The target is a bacterial protein containing a TfoX N-terminal domain, and the sequence used here may represent just one domain of it.

Target sequence: MRRPSAARGTLKSMRVTDGFRAFVLEQLSRVKAVRARAMFGGVGLYAGDLFFGIVAADTLYLKVDDSNRARYEAAGMKPFKPYAERAMTMSYYQVPAHVIEDADELAAWARASVRAAERARTQGPVRRRR

The binder is a nanobody, numbered sequentially along its chain rather than by an antibody convention.

Starting sequence: DVQLVESGGGSVQAGGSLRLSCAASGRISSFYEMAWFRQAPGKEREFVVAIDVENGETSYADSVKGRFTISVDNAKDTVYLQMNSLKPEDTAVYYCAAIRDDPRTGKPKTYWGLGTQVTVSS

Structure prediction before any mutation:
Amino acid sequence: MRRPSAARGTLKSMRVTDGFRAFVLEQLSRVKAVRARAMFGGVGLYAGDLFFGIVAADTLYLKVDDSNRARYEAAGMKPFKPYAERAMTMSYYQVPAHVIEDADELAAWARASVRAAERARTQGPVRRRR
Amino acid sequence: DVQLVESGGGSVQAGGSLRLSCAASGRISSFYEMAWFRQAPGKEREFVVAIDVENGETSYADSVKGRFTISVDNAKDTVYLQMNSLKPEDTAVYYCAAIRDDPRTGKPKTYWGLGTQVTVSS
């Protein structure tokens, strides 16, 4: 049978190649304590214990709040939306290609996303001791 | 390796409730994330809810938000899905899933249950 089971159709649309995963981690090497973990929406990126990014469908997305949204919108970048019914991803935006390709610039954008993740953890609604 | 076994499915009238269980054969604390997916006949499998095992953060599909709740019992190595205000469009086979590093290869591996049928009649 050429088709995988129907059980995997949606997950395969979010596939991340080994090469792209490795490239992203290399480009983020200037950011302290970055690690990747597999997730159902792709690959999650952490700085220490702060979740700040997503890799899905060989595309990098970083956490955005009011402090850093303008630069993404100015570049025409859109929010991450891995599934039509999944609401959790509204605060992550695609990183422009020129930023990903420049490790110094990517590090600056990523550190801003780490700060946004830290703010969200300290100001999240009703999420205590998570 | 680890097995996931769902239970608690069945038939219920619209507006009713069901609670699904997913028992793991190993420690659920070893997983990065656990989730429920569902698949209706002739449709693609779709995301329902996930929970980050380390920090407890949850994410829900819009179609179930406010009606479904995921929870974890670490002592019983079991994940639950409480489904309230059920609608006919919730009719599907529900699958439990989990992700961790495969201890044999060191690479991430997804574990799936065999599924449990939920049928909601109008």
């Amino acid at each position: 049978m050429r088709r995988p089971s129907a059980a995997r159709g949606t997950l395969k649309s979010m596939r991340v190649t080994d090469g792209f995963r490795a490239f992203v981690l290399e480009q983020l090497s200037r950011v302290k304590a970055v690690r990747a973990r597999a997730m159902f929406g792709g690959v999650g990126l952490y700085a220490g214990d702060l979740f700040f990014g997503i890799v899905a469908a060989d595309t990098l997305y970083l956490k955005v709040d009011d402090s850093n949204r303008a630069r993404y919108e100015a570049a025409g970048m859109k929010p991450f939306k891995p599934y039509a019914e999944r609401a959790m991803t509204m605060s992550y935006y695609q990183v422009p290609a020129h930023v990903i390709e420049d490790a110094d610039e990517l590090a600056a954008w990523a550190r801003a996303s780490v700060r946004a993740a830290e703010r969200a953890r300290t100001q999240g609604p009703v999420r205590r001791r998570r | 390796d680890v097995q996931l076994v769902e239970s608690g499915g069945g038939s219920v009238q619209a507006g009713g409730s069901l609670r699904l269980s997913c028992a793991a054969s190993g420690r659920i604390s070893s997983f990065y994330e656990m989730a429920w997916f569902r698949q209706a006949p002739g449709k693609e499998r779709e995301f329902v809810v996930a929970i980050d095992v380390e920090n407890g953060e949850t994410s829900y599909a819009d179609s179930v938000k406010g009606r479904f709740t995921i929870s974890v019992d670490n002592a019983k190595d079991t994940v639950y899905l409480q489904m309230n205000s059920l609608k006919p469009e919730d009719t599907a086979v529900y699958y439990c899933a989990a992700i961790r590093d495969d201890p044999r290869t060191g690479k991430p591996k997804t574990y799936w249950g065999l599924g449990t049928q939920v049928t909601v009649s109008s």

The site on the target includes the strand residues A36 to M39, Y46 and F51, the loop residues F40, D49, E85 and R86, and the helical residues D18, R21, M88 and R121. All structures and binding outcomes described here are computed, not measured. Each variant is built on the best design so far, the incumbent, and compared with it.

The first variant makes the change A98Y in CDR3. The starting design has no reliable pose, so A98 has no known contacts. Predicted binding is essentially unchanged. The tyrosine only grazes target F40, and the starting design remains the incumbent.

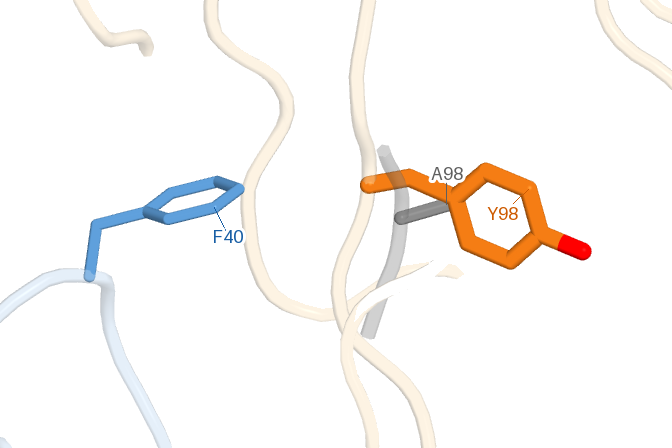
A98Y near target F40, with the old side chain in gray, the new one in orange and the target's residues in blue. Only one of the repeated predictions is pictured each time, with dashes for its possible hydrogen bonds; a bond that most other predictions lack is treated as absent in the text.

The next variant combines Y32N in CDR1 with I99A and T110N in CDR3, again with no earlier contacts to consult. It is a better predicted binder and becomes the incumbent. N32 lies against target R37 and hydrogen-bonds to it and to the backbone of A38. A99 rests on target M39 and F40, and N110 on F40. Smaller residues at 32 and 99 may let the loops approach the target, though this variant cannot apportion the credit.

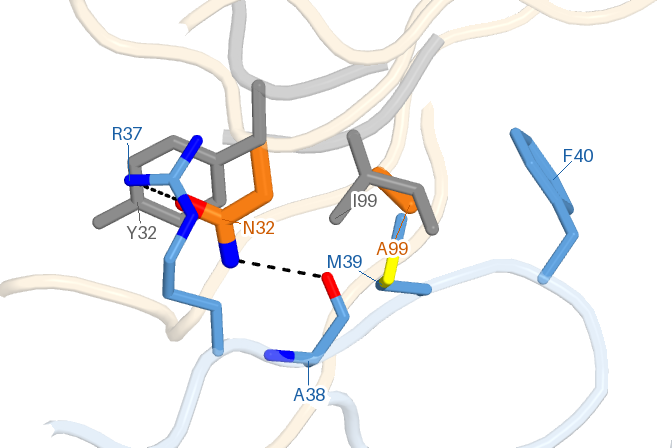
I99A and Y32N with target R37, A38, M39 and F40.

N32D, K107S and N110I come together. Besides the two asparagines just described, they replace a CDR3 lysine that forms a salt bridge with target D18. Predicted affinity decreases sharply, and no credible pose remains. Losing the charge pair may contribute, but any of the changes could be responsible.

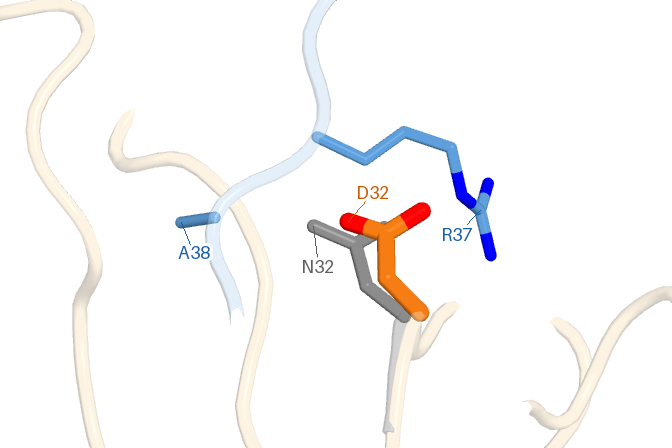
N32D laid onto the earlier design's pose, with target R37 and A38.

N110T alone restores the original threonine where the asparagine touches target F40. Predicted binding is weaker, and the pose becomes uncertain. This isolates a contribution from N110, whose shape may suit the space beside the ring better than a side chain branched close to the backbone.

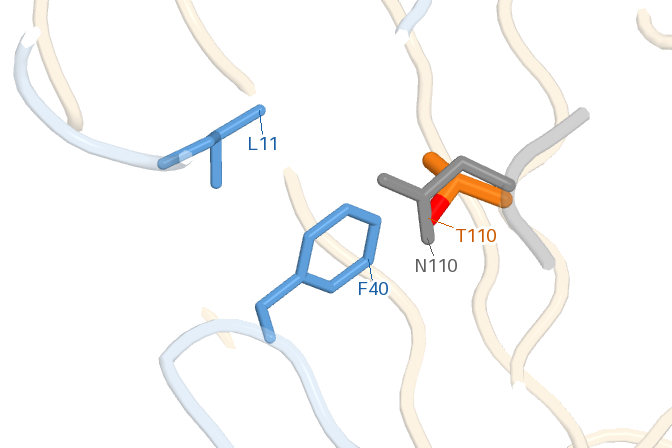
N110T with target L11 and F40.

In CDR2, E54I replaces a glutamate that lies along target R37 and forms salt bridges with R35 and R37. The change is predicted to strengthen binding greatly, and this variant takes over as incumbent. I54 nestles against target R37, Y46 and D49, while binder N55 gains a hydrogen bond to the backbone of D49. Binder N32 loses its hydrogen bond to R37, and W112 its contact with target A7. Exposed salt bridges often yield little once the loss of water is paid for, so a nonpolar fit may be worth more here. Removing a negative charge near D49 could also help.

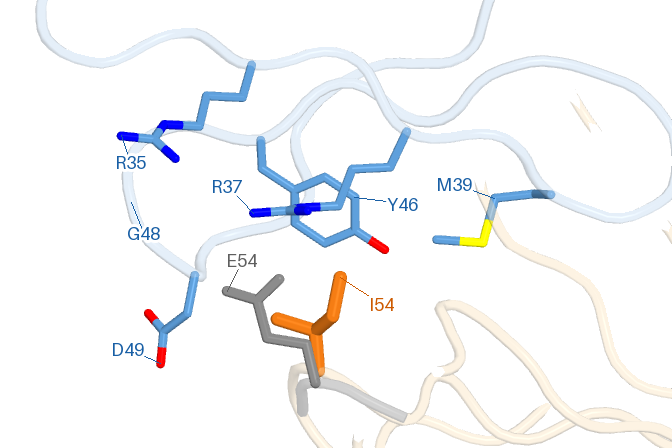
E54I with target R35, R37, Y46 and D49.

I54Y puts an aromatic ring in place of the isoleucine that meets target R37, Y46 and D49. The variant is a poorer predicted binder. Tyrosine touches the same residues, so the contacts do not explain the difference; the more compact isoleucine may simply fit better.

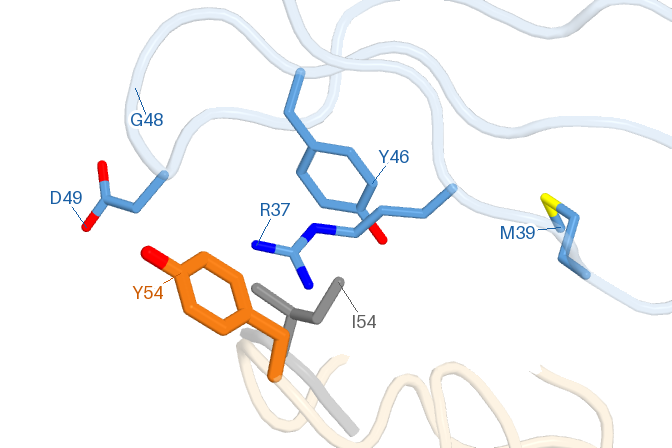
I54Y with target R37, Y46 and D49.

Another variant joins N32D and E33Q in CDR1 with D52Q in CDR2. In the incumbent, N32 contacts target R37, M39 and the A38 backbone. E33 lies on M39 and F40, hydrogen-bonds to the F40 backbone and pairs with R86, while D52 touches and hydrogen-bonds to Y46. Predicted binding is much weaker. The pose moves, and although D32 gains a salt bridge with target R37, Q33 has none with R86. Q52 keeps the Y46 hydrogen bond and reaches F51, and binder D101 loses hold of target A38. The missing R86 pair and the longer residue at 52 are both plausible causes.

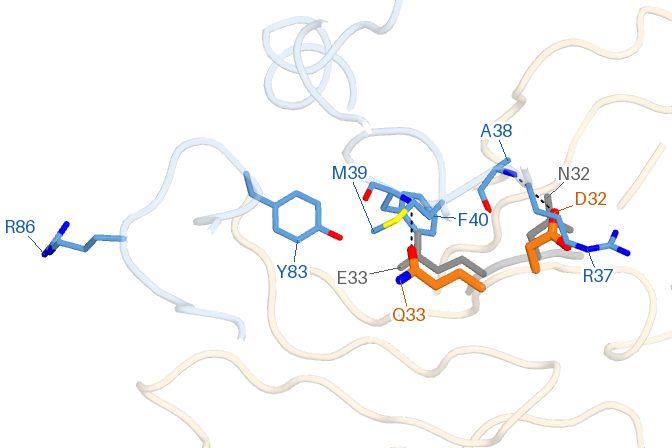
E33Q and N32D with target R37, A38, M39, F40 and R86.

N55A removes the CDR2 amide at the position that hydrogen-bonds to the backbone of target D49. Predicted affinity decreases steeply. Alanine merely brushes target D49 and F51, which suggests that the lost hydrogen bond helps fasten this loop.

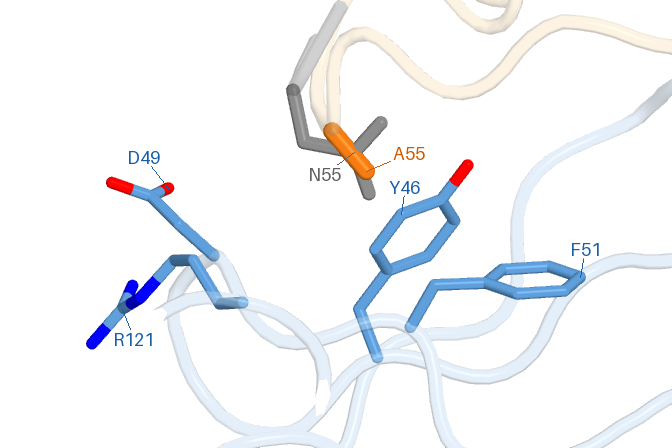
N55A with target Y46, D49, F51 and R121.

In CDR3, P108Y replaces a proline that sits against target A38. This is predicted to weaken binding severely, and the model no longer settles on a pose. Tyrosine may be too large for the space, or the loop may need proline's rigidity.

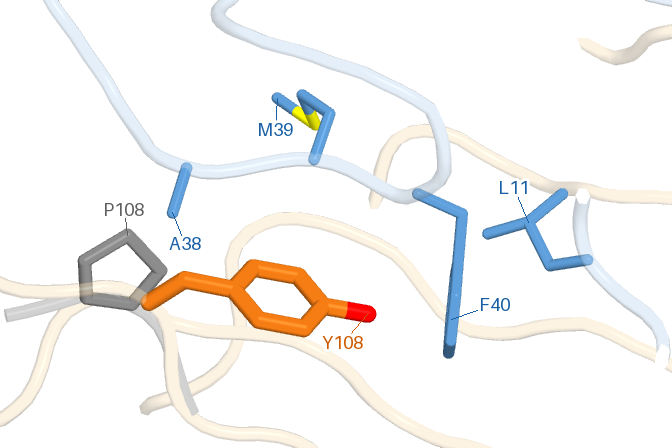
P108Y laid onto the earlier design's pose, with target L11, A38, M39 and F40.

A97E, also in CDR3, alters an alanine in contact with target F40. The result is a far poorer predicted binder, with no dependable pose. A longer, charged side chain would probably be crowded and stripped of water beside the phenyl ring.

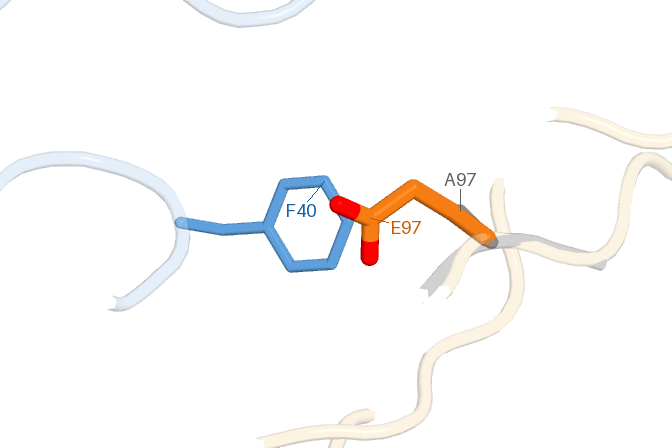
A97E laid onto the earlier design's pose, with target F40.

D52W exchanges the aspartate that hydrogen-bonds to target Y46 for tryptophan. Predicted binding is far weaker, and the binder cannot be placed reliably. Although the neighborhood is aromatic, it probably lacks room for an indole.

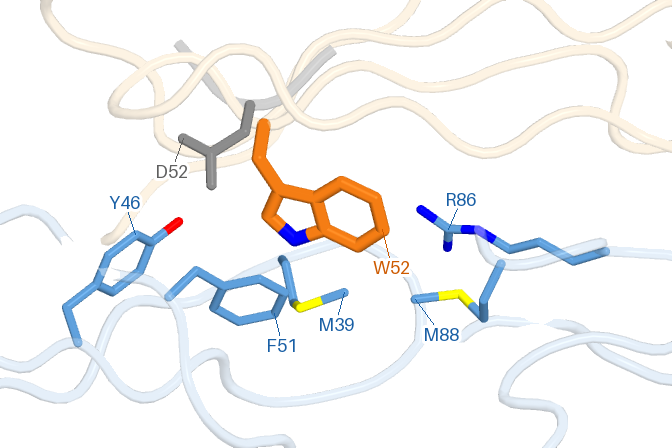
D52W with target M39, Y46, F51, R86 and M88.

S59D changes a CDR2 serine that touches and hydrogen-bonds to target R86. Predicted affinity increases, and the change is carried forward. D59 forms a salt bridge with R86 and also contacts target M88. The likely gain comes from giving the arginine an oppositely charged partner with little added bulk.

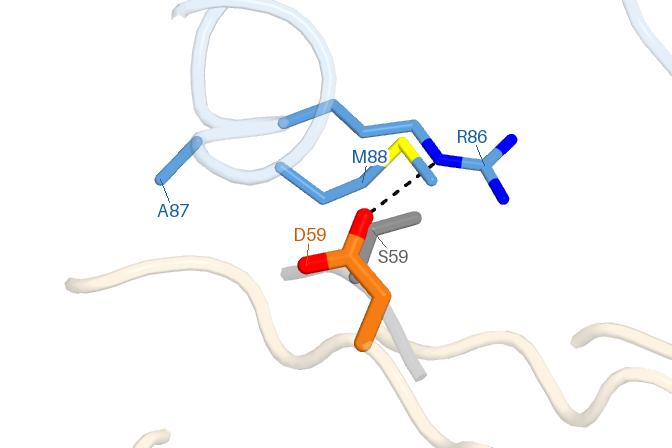
S59D with target R86, A87 and M88.

D101N neutralizes a CDR3 aspartate that pairs with target R21, rests on A38 and hydrogen-bonds to its backbone. The change is predicted to weaken binding greatly. Asparagine keeps the backbone bond but loses the salt bridge and the packing, and binder N55 loses its bond to target D49. Since the two side chains are nearly the same shape, charge is probably what matters.

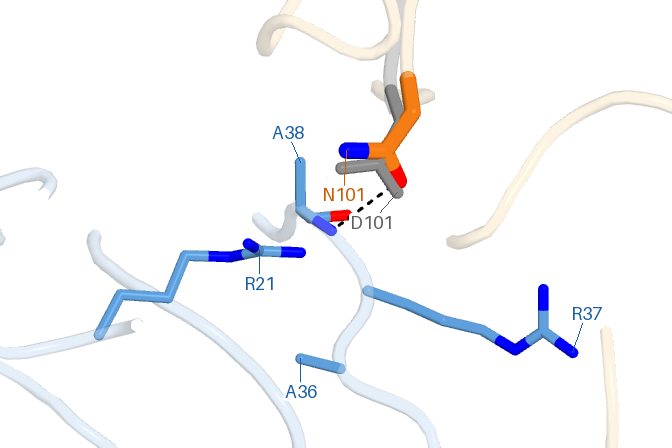
D101N with target R21, A36, R37 and A38.

D52S shortens the residue that touches and hydrogen-bonds to target Y46. Predicted binding is stronger, making this variant the incumbent. Serine preserves the hydrogen bond, and binder N55 now also presses against target D49. Together with the tryptophan result, this suggests a tight space where a small, neutral hydroxyl serves without the cost of burying a charge.

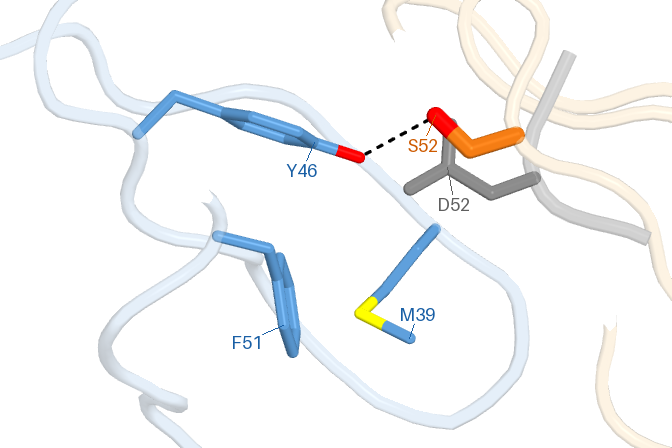
D52S with target M39, Y46 and F51.

A97G removes the methyl group that meets target F40. Predicted affinity stays about the same, and the incumbent keeps its alanine. Glycine scarcely reaches the ring, so this position seems to need smallness more than the contact itself.

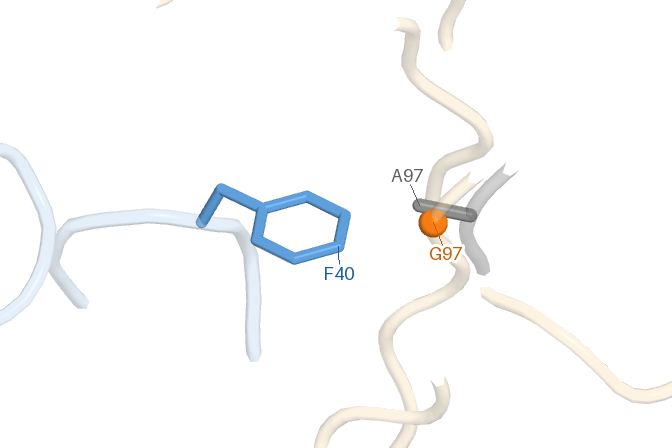
A97G with target F40.

D101S returns to the aspartate that engages target R21 and A38. The variant is a much poorer predicted binder. Serine retains the A38 backbone bond but not the R21 salt bridge. Elsewhere, binder F37 gains a contact with target L11, while E57 loses its pairing with target R121 and P108 its contact with A38. As with asparagine, the missing charge appears to loosen the wider interface.

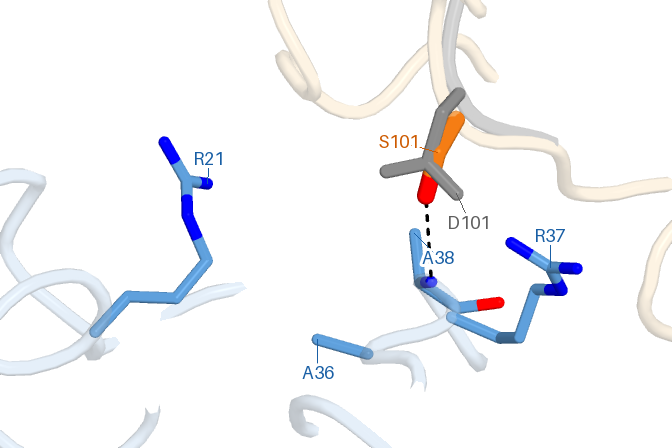
D101S with target R21, A36, R37 and A38.

The best design overall carries Y32N, D52S, E54I, S59D, I99A and N110 in place of T110. It is a far better predicted binder than the starting design, and its interface is modelled with confidence.

Final sequence: DVQLVESGGGSVQAGGSLRLSCAASGRISSFNEMAWFRQAPGKEREFVVAISVINGETDYADSVKGRFTISVDNAKDTVYLQMNSLKPEDTAVYYCAAARDDPRTGKPKNYWGLGTQVTVSS

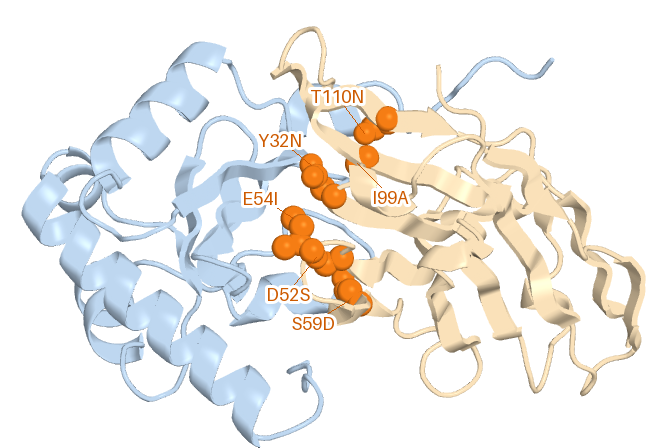
The final complex, with the target in pale blue, the binder in pale orange and the side chains that differ from the start as orange spheres.

The predictions favor a binder that surrounds target F40, using small residues at 97 and 99, asparagine at 110, and A35, F37 and W112 alongside. Binder N32, E33 and D101 hydrogen-bond to the target backbone at A38 and F40, with proline at 108 resting on A38. In CDR2, the preference is for a small hydroxyl at 52 facing target Y46, a compact hydrophobic residue at 54, and asparagine at 55 to reach the D49 backbone.

Charge is favored at particular places, most clearly aspartate at 101 for target R21 and at 59 for R86. The binder's E33, E57 and K107 also pair with target R86, R121 and D18, respectively, though none is tested alone. The predictions argue against neutralizing 101, trimming 55, placing glutamate at 97, or putting large aromatics at 52, 54 or 108. Nor does every arginine call for an acid: beside target R37, isoleucine at 54 gives much stronger predicted binding than a salt-bridging glutamate.